The starting design was a nanobody that sat against the helices of uL29, a large ribosomal subunit protein from Gammaproteobacteria, and met them mainly through its CDR3 loop. All structures and binding effects described here were inferred by computation, not observed in experiments.

Target sequence: MKLKQRREEVRNLSVEQINEQIMGLLRDQFNLRMQKATGQLGQVHLLKQVKRDIARLKTELTAKQKQAGK

Starting nanobody: QVQLVESGGGLVQPGGSLRLSCAASGFTISTYNMAWFRQAPGKEREGVSWLSGRDGSTTYVDSVKDRFTISRHNANNTVYLQMNMLKPEDTAIYYCAATSPLQRMDPQGNYYYWGQGTQVTVSS

Here is the predicted structure of the unmutated complex.
């Protein structure tokens, strides 16, 4: 896993891009939950990965909003 | 509902060309990492080509480099794989796959969505 590259990619996103990616990941999370509920999700760890990615984006969004409000 | 639907497969002679399409619905491909995988009879599924949702960059396995071209058309939400100079060893079921731009773009990456596959057969 390339944590350094992933963090750099998130930091370079605008607030608008972060919000767009959060909305997309929320839809992905919903679809993966449906796959799990119907027995079609073979890789259960994907749910945890999506949750972690959403959390990372929200953390960066908060950081950018704090800088803009100062 | 998210769907990926492959088409364009078929029977072709060695040296021929095919263009595969992957029509996506339920999400916008321009922000996702898109990939083509293939599985030949009796073999493990392998990655073929990758298209980054972040910057549009493309990557290919060496065996198809300079013969295959991945592209996308955002207006119709479709990814393509142009396959030229086809060889018998390219015979396989080809699958389209998609994942978030935060995921890895390689055979070990986590792909959230898969198509049903389209058969490509290269034979004289």
């Amino acid at each position: 896993m390339k944590l350094k590259q992933r963090r750099e990619e998130v930091r370079n996103l605008s607030v608008e891009q972060i919000n767009e990616q959060i909305m997309g990941l929320l839809r992905d999370q919903f679809n993966l939950r449906m796959q799990k509920a119907t027995g079609q999700l073979g890789q259960v760890h994907l749910l945890k990965q999506v949750k972690r990615d959403i959390a990372r984006l929200k953390t960066e969004l908060t950081a950018k909003q704090k800088q803009a409000g100062k | 509902q998210v769907q990926l639907v492959e088409s364009g497969g078929g029977l072709v002679q060695p040296g021929g060309s095919l263009r595969l399409s992957c029509a996506a619905s339920g999400f916008t491909i321009s922000t996702y990492n898109m990939a083509w995988f293939r599985q030949a009879p009796g073999k493990e599924r392998e990655g073929v080509s990758w298209l980054s949702g972040r910057d549009g960059s493309t990557t290919y396995v060496d065996s198809v480099k300079d013969r295959f071209t991945i592209s996308r058309h955002n207006a119709n939400n479709t990814v393509y794989l142009q396959m030229n100079m086809l060889k018998p060893e390219d015979t396989a079921i080809y699958y389209c796959a998609a994942t978030s731009p935060l995921q890895r773009m390689d055979p070990q990456g986590n792909y959230y969505y898969w198509g049903q596959g389209t058969q490509v057969t290269v034979s004289s």

Residues are numbered sequentially along each chain, not by an antibody scheme. In CDR3, L102 lay against target D53 and L57, and its backbone hydrogen-bonded to target R6. Binder Q103 and N110 hydrogen-bonded to target D53 and H45, respectively. Binder Y112 covered target D28, L32, L46 and V50, while the neighboring Y113 hydrogen-bonded to D28 and touched target N31. From CDR1, Y32 bonded to D28 and the backbone of target G24, and from CDR2, R54 formed a salt bridge with target E9. This design was the first baseline, the design against which each variant was compared until a better one replaced it.

The first variant changed Q to R at position 103 and was predicted to bind about as well as the baseline. Arginine could in principle turn the glutamine's hydrogen bond with target D53 into a salt bridge, but the model gave no reliable pose in which to check this. The baseline was kept.

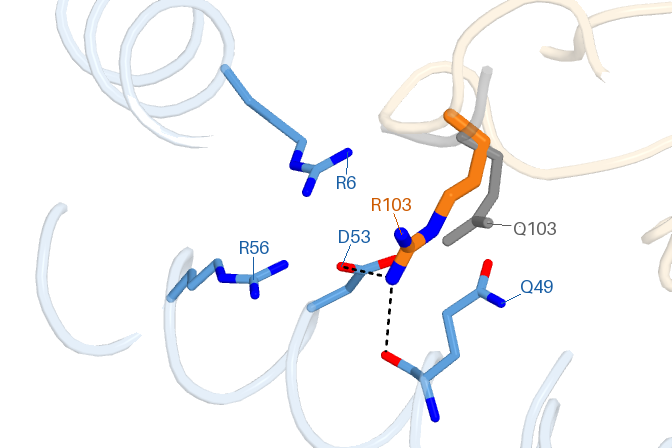
Q to R at position 103 near target R6, Q49, D53 and R56, with the old side chain gray, the new one orange and target residues blue. Only one of the repeated predictions is pictured each time, with dashes for its possible hydrogen bonds; the text follows the consensus of the predictions, so the two can differ.

Mutating S to W at position 100 made the nanobody less likely to bind, by the model. The serine had only grazed target L25 and D28, and the variant could not be placed with confidence. The large indole ring may have lacked room in this interface, and it was not retained.

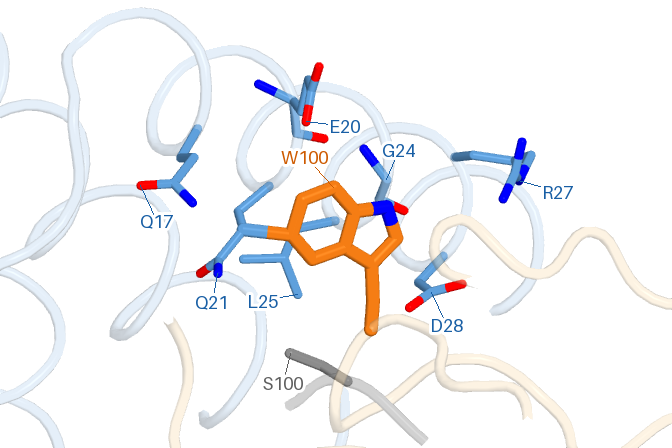
S to W at position 100, with target Q21, G24, L25 and D28.

The next variant combined Q to R at position 103 with G to E at position 109, and it was predicted to bind better. Binder R103 formed a salt bridge with target D53 and both touched and hydrogen-bonded to target Q49, although it came near the like-charged target R56. Where the glycine had made no lasting contact, E109 rested on target H45 and bonded to it through its own backbone, while binder N110 lost its bond to that histidine. Since R103 alone had made little difference, the gain probably came from E109 or from the pairing. Both mutations entered the baseline.

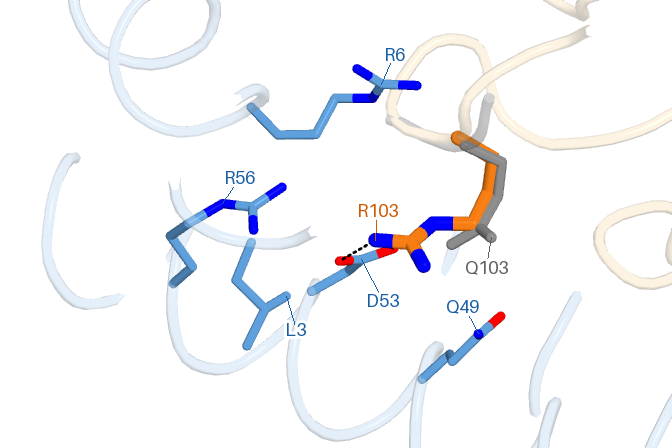
Q to R at position 103, with target R6, Q49, D53 and R56.

With Y to K at position 32, predicted binding improved again. The tyrosine had leaned on target D28 and hydrogen-bonded to it, whereas the lysine formed a salt bridge, which suggested that this aspartate favored a charged partner. In CDR3, S100, P101 and N110 gained contacts with target D53, Q21 and Q49, respectively, and R103 was no longer close to target R56. K32 was carried forward.

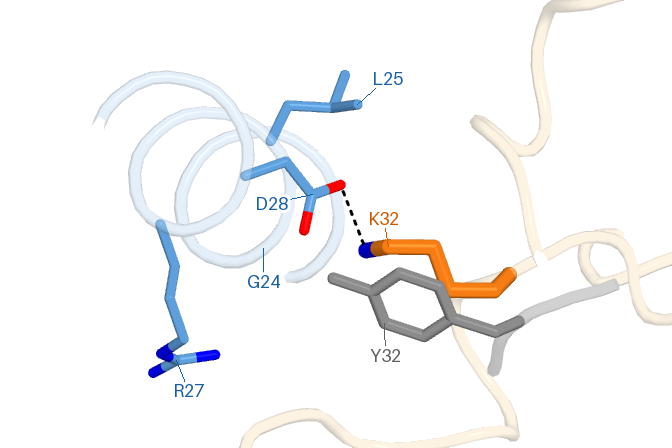
Y to K at position 32, with target G24, L25, R27 and D28.

A variant carrying D to Y at position 106 and E to D at position 109 was far less likely to bind, by the model, and was discarded. In the baseline, binder D106 had just brushed target K2, and binder E109 had lain against target H45. The shorter aspartate may have fitted H45 poorly, or the tyrosine may have crowded the target's N-terminus. No dependable pose emerged, and the two effects could not be separated.

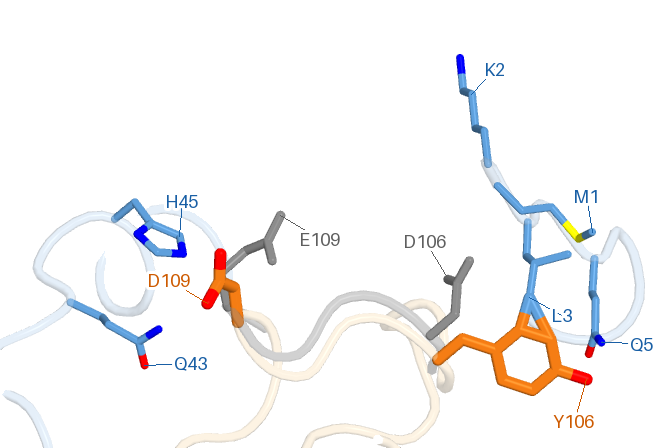
E to D at position 109 and D to Y at position 106, with target K2, L3, Q43 and H45.

Changing N to L at position 110 together with Y to V at position 112 also gave much worse predicted binding, with no settled pose. Leucine could not reproduce the asparagine's side-chain hydrogen bonding to target Q49, and valine was probably too short to cover target D28, L32, L46 and V50 as the tyrosine had. Either loss could have been responsible, and neither mutation was kept.

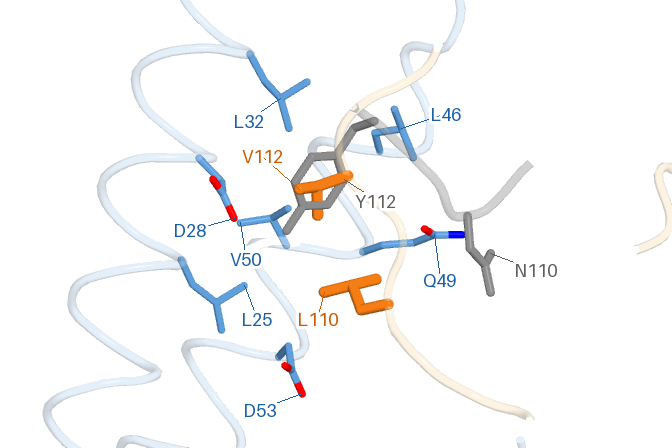
Y to V at position 112 and N to L at position 110, with target D28, L32, L46, Q49 and V50.

The mutation K to R at position 32 was predicted to bind far worse, despite preserving the positive charge. The lysine's salt bridge to target D28 gave way to an uncertain placement of the whole nanobody. Bulk alone was an unlikely cause, since tyrosine had fitted here, and the contacts did not explain the drop. The lysine stayed.

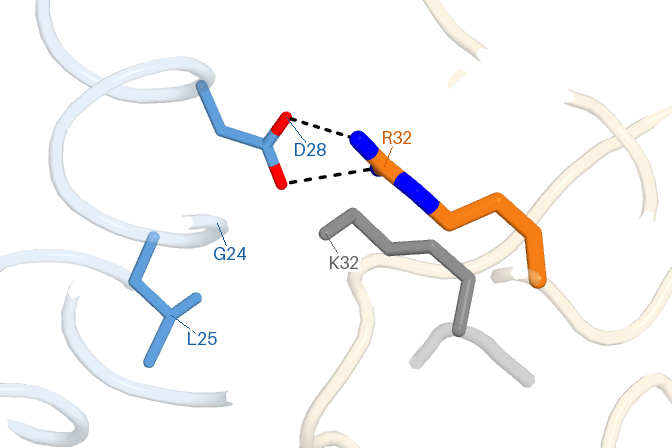
K to R at position 32, with target G24, L25 and D28.

Replacing L with I at position 102 left the nanobody much less likely to bind, by the model. The leucine had nestled against target V10, D53 and L57, but the isoleucine variant found no convincing pose. Isoleucine is similarly hydrophobic but branches closer to the backbone, so shape probably mattered at this site. L102 remained in the baseline.

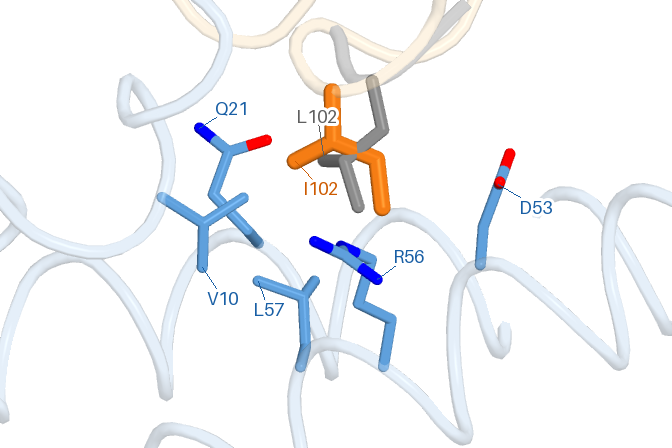
L to I at position 102, with target V10, D53, R56 and L57.

S to W at position 100 was then tested on the baseline containing K32, R103 and E109, where it was predicted to bind far worse. The serine now hydrogen-bonded to target D53, so the mutation removed a polar contact as well as adding bulk. The model again could not place the variant reliably, and the serine was kept.

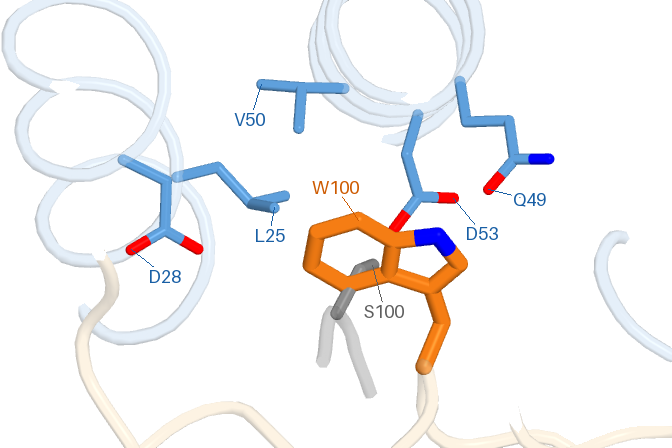
S to W at position 100, with target L25, D28, V50 and D53.

The variant with P to I at position 101 was more likely to bind, by the model. The proline had touched target Q21, and the isoleucine kept that contact while also reaching target L13, a plausible hydrophobic gain. Binder T31 added a backbone hydrogen bond to Q21, and binder R103 bonded to the backbone of target Q49, although S100 and N110 lost their bonds to the target. This variant became the baseline.

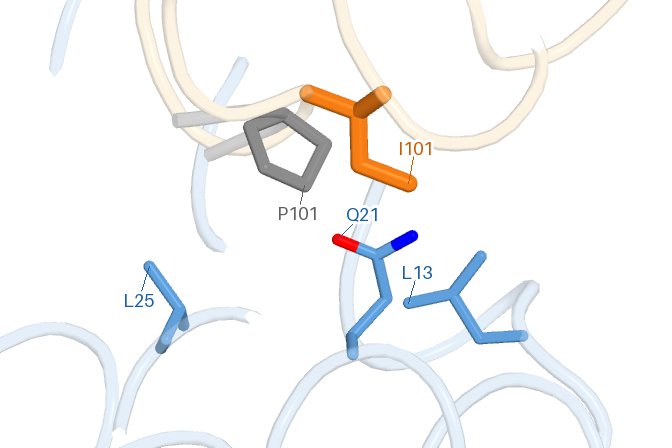
P to I at position 101, with target L13, Q21 and L25.

Y to F at position 113 gave a design predicted to bind worse. The tyrosine had hydrogen-bonded to target D28 and N31, whereas the phenylalanine only rested against them, and the pose shifted. Binder S100 regained its bond to target D53, but this apparently did not make up for the missing hydroxyl group. Y113 was retained.

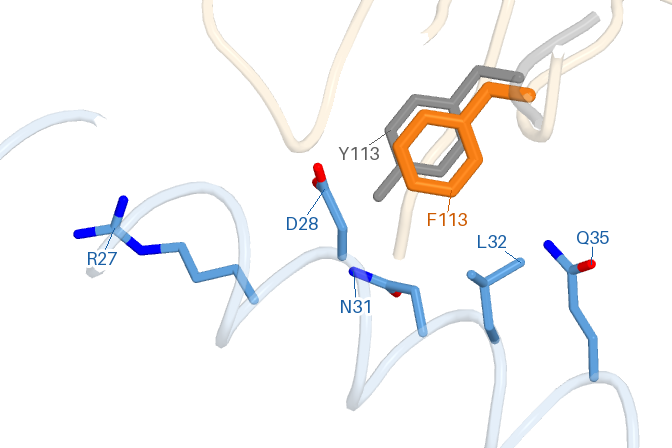
Y to F at position 113, with target R27, D28, N31 and L32.

When Y was changed to L at position 112, the nanobody was predicted to bind better. The leucine still touched target D28 and L46 but gave up the tyrosine's hydrogen bond to D28 and its contact with target L32. Elsewhere, binder W50 and T59 both came to rest on target L3. The smaller side chain may have let the nanobody settle into these new contacts, and L112 joined the baseline.

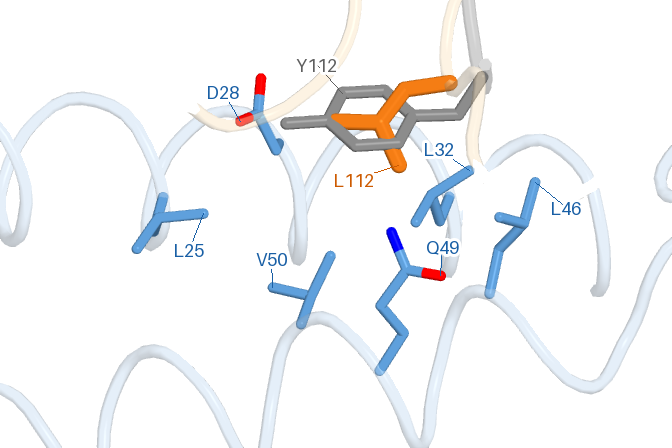
Y to L at position 112, with target D28, L32, L46 and V50.

Reverting K to Y at position 32 made binding less likely, by the model. The salt bridge with target D28 was exchanged for a hydrogen bond and contact with the ring. This agreed with the earlier comparison of the two residues, and K32 was kept.

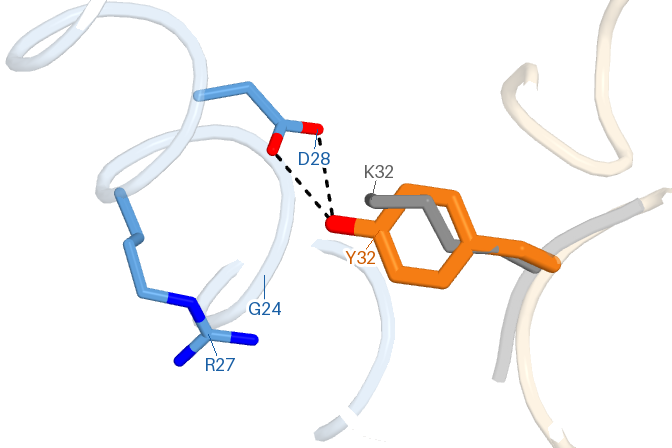
K to Y at position 32, with target G24, R27 and D28.

For S to V at position 100, the prediction was much worse binding. The serine had made only glancing contact with target L25 and D53, and the valine variant had no trustworthy pose. Branching next to the backbone may have disturbed the loop without reaching enough target surface to compensate, though the contacts could not establish this. The baseline was unchanged.

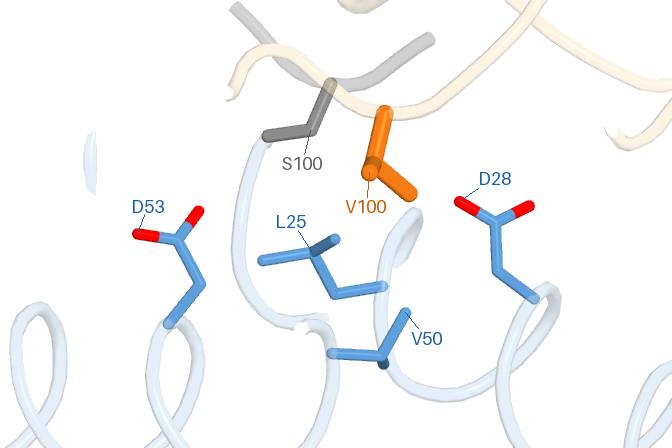
S to V at position 100, with target L25, D28, V50 and D53.

The change from I to S at position 101 was likewise predicted to bind far worse and was dropped. The isoleucine's contacts with target L13 and Q21 disappeared, and in a shifted pose the serine only skimmed target Q49 and D53. Binder W50 and T59 left target L3, while binder R103 lost its bond to the backbone of Q49 and moved against the like-charged target R6. A sizeable nonpolar side chain at 101 thus appeared to help hold the nanobody in position.

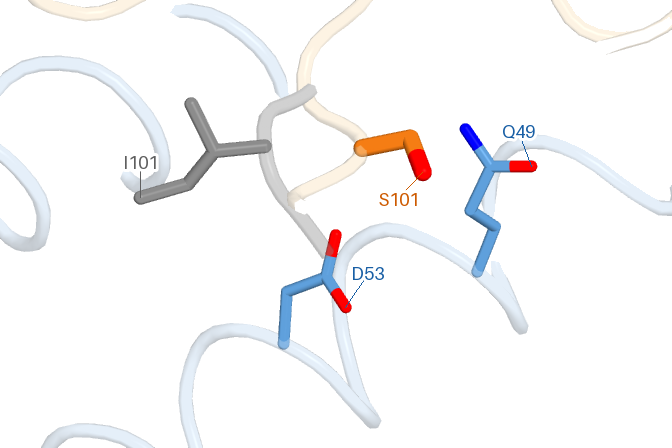
I to S at position 101, with the old binder laid onto the new pose and target Q49 and D53 shown.

S to W at position 100, now on a baseline that included I101 and L112, was predicted to bind better and was carried forward. Where the serine had scarcely met the target, the tryptophan lay across target L25, D28, L32, L46, Q49 and V50 and hydrogen-bonded to D28. Binder N110 regained its bond to target Q49, and the backbone of binder Y111 bonded to target Q43, while binder L112 lost contact with L46.

Much of the surface under W100 had originally been covered by binder Y112. The two large rings had therefore probably competed for the same space, which would account for both earlier tryptophan results. Position 101 had also changed in the meantime, however, so the smaller residue at 112 could not be credited with certainty.

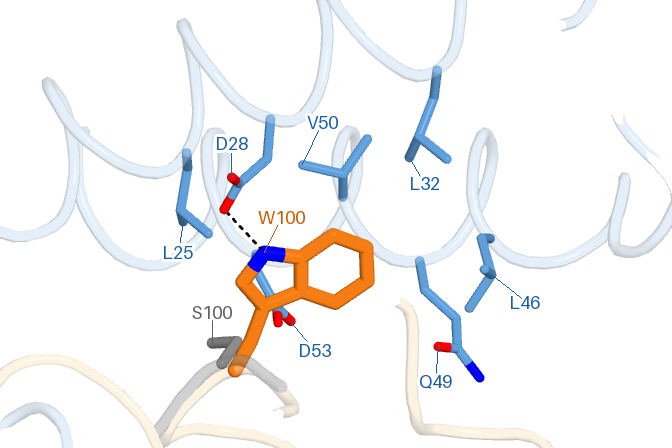
S to W at position 100, with target L25, D28, L32, L46, Q49 and V50.

Mutating D to G at position 106 left predicted binding essentially unchanged. The aspartate had touched target L3 and hydrogen-bonded to its backbone, whereas the glycine made no persistent contact, and binder R103 drew near the like-charged target R6. The aspartate's contacts thus seemed to contribute little, but with no gain from removing them, the baseline stood.

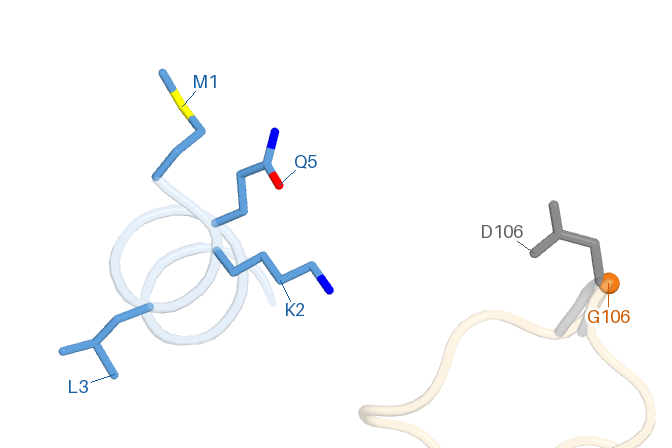
D to G at position 106, with target M1, K2, L3 and Q5.

The best design overall differed from the start by carrying K32, W100, I101, R103, E109 and L112. It was predicted to bind far better than the starting nanobody, and its interface was modelled with confidence.

Final nanobody: QVQLVESGGGLVQPGGSLRLSCAASGFTISTKNMAWFRQAPGKEREGVSWLSGRDGSTTYVDSVKDRFTISRHNANNTVYLQMNMLKPEDTAIYYCAATWILRRMDPQENYLYWGQGTQVTVSS

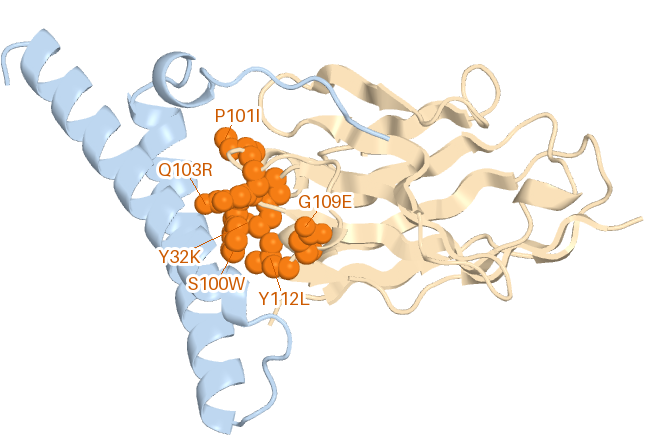
The final complex, with the target pale blue, the binder pale orange and the side chains that differ from the start as orange spheres.

The predictions favored a binder that covered the target's hydrophobic helical surface with CDR3 and supplied partners for its acidic residues. Tryptophan at binder position 100 suited the patch formed by target L25, L32, L46 and V50, but only once I101 and the smaller L112 were present. Position 101 favored isoleucine against target L13 and Q21, and position 102 favored leucine against target V10 and L57. Target D28 was best served by lysine at binder position 32 and by the hydroxyl of binder Y113, which also reached target N31. Binder R103 at target D53 and binder E109 at target H45 were favored as a pair, while position 106 tolerated glycine.

The model disfavored large rings at both 100 and 112, valine at 100 and serine at 101, as well as the two double mutations at 106 and 109 and at 110 and 112. It also penalized seemingly conservative substitutions, namely arginine at 32, isoleucine at 102 and phenylalanine at 113, suggesting that this target called for particular side-chain shapes and hydrogen-bonding groups as well as the appropriate charge or hydrophobicity.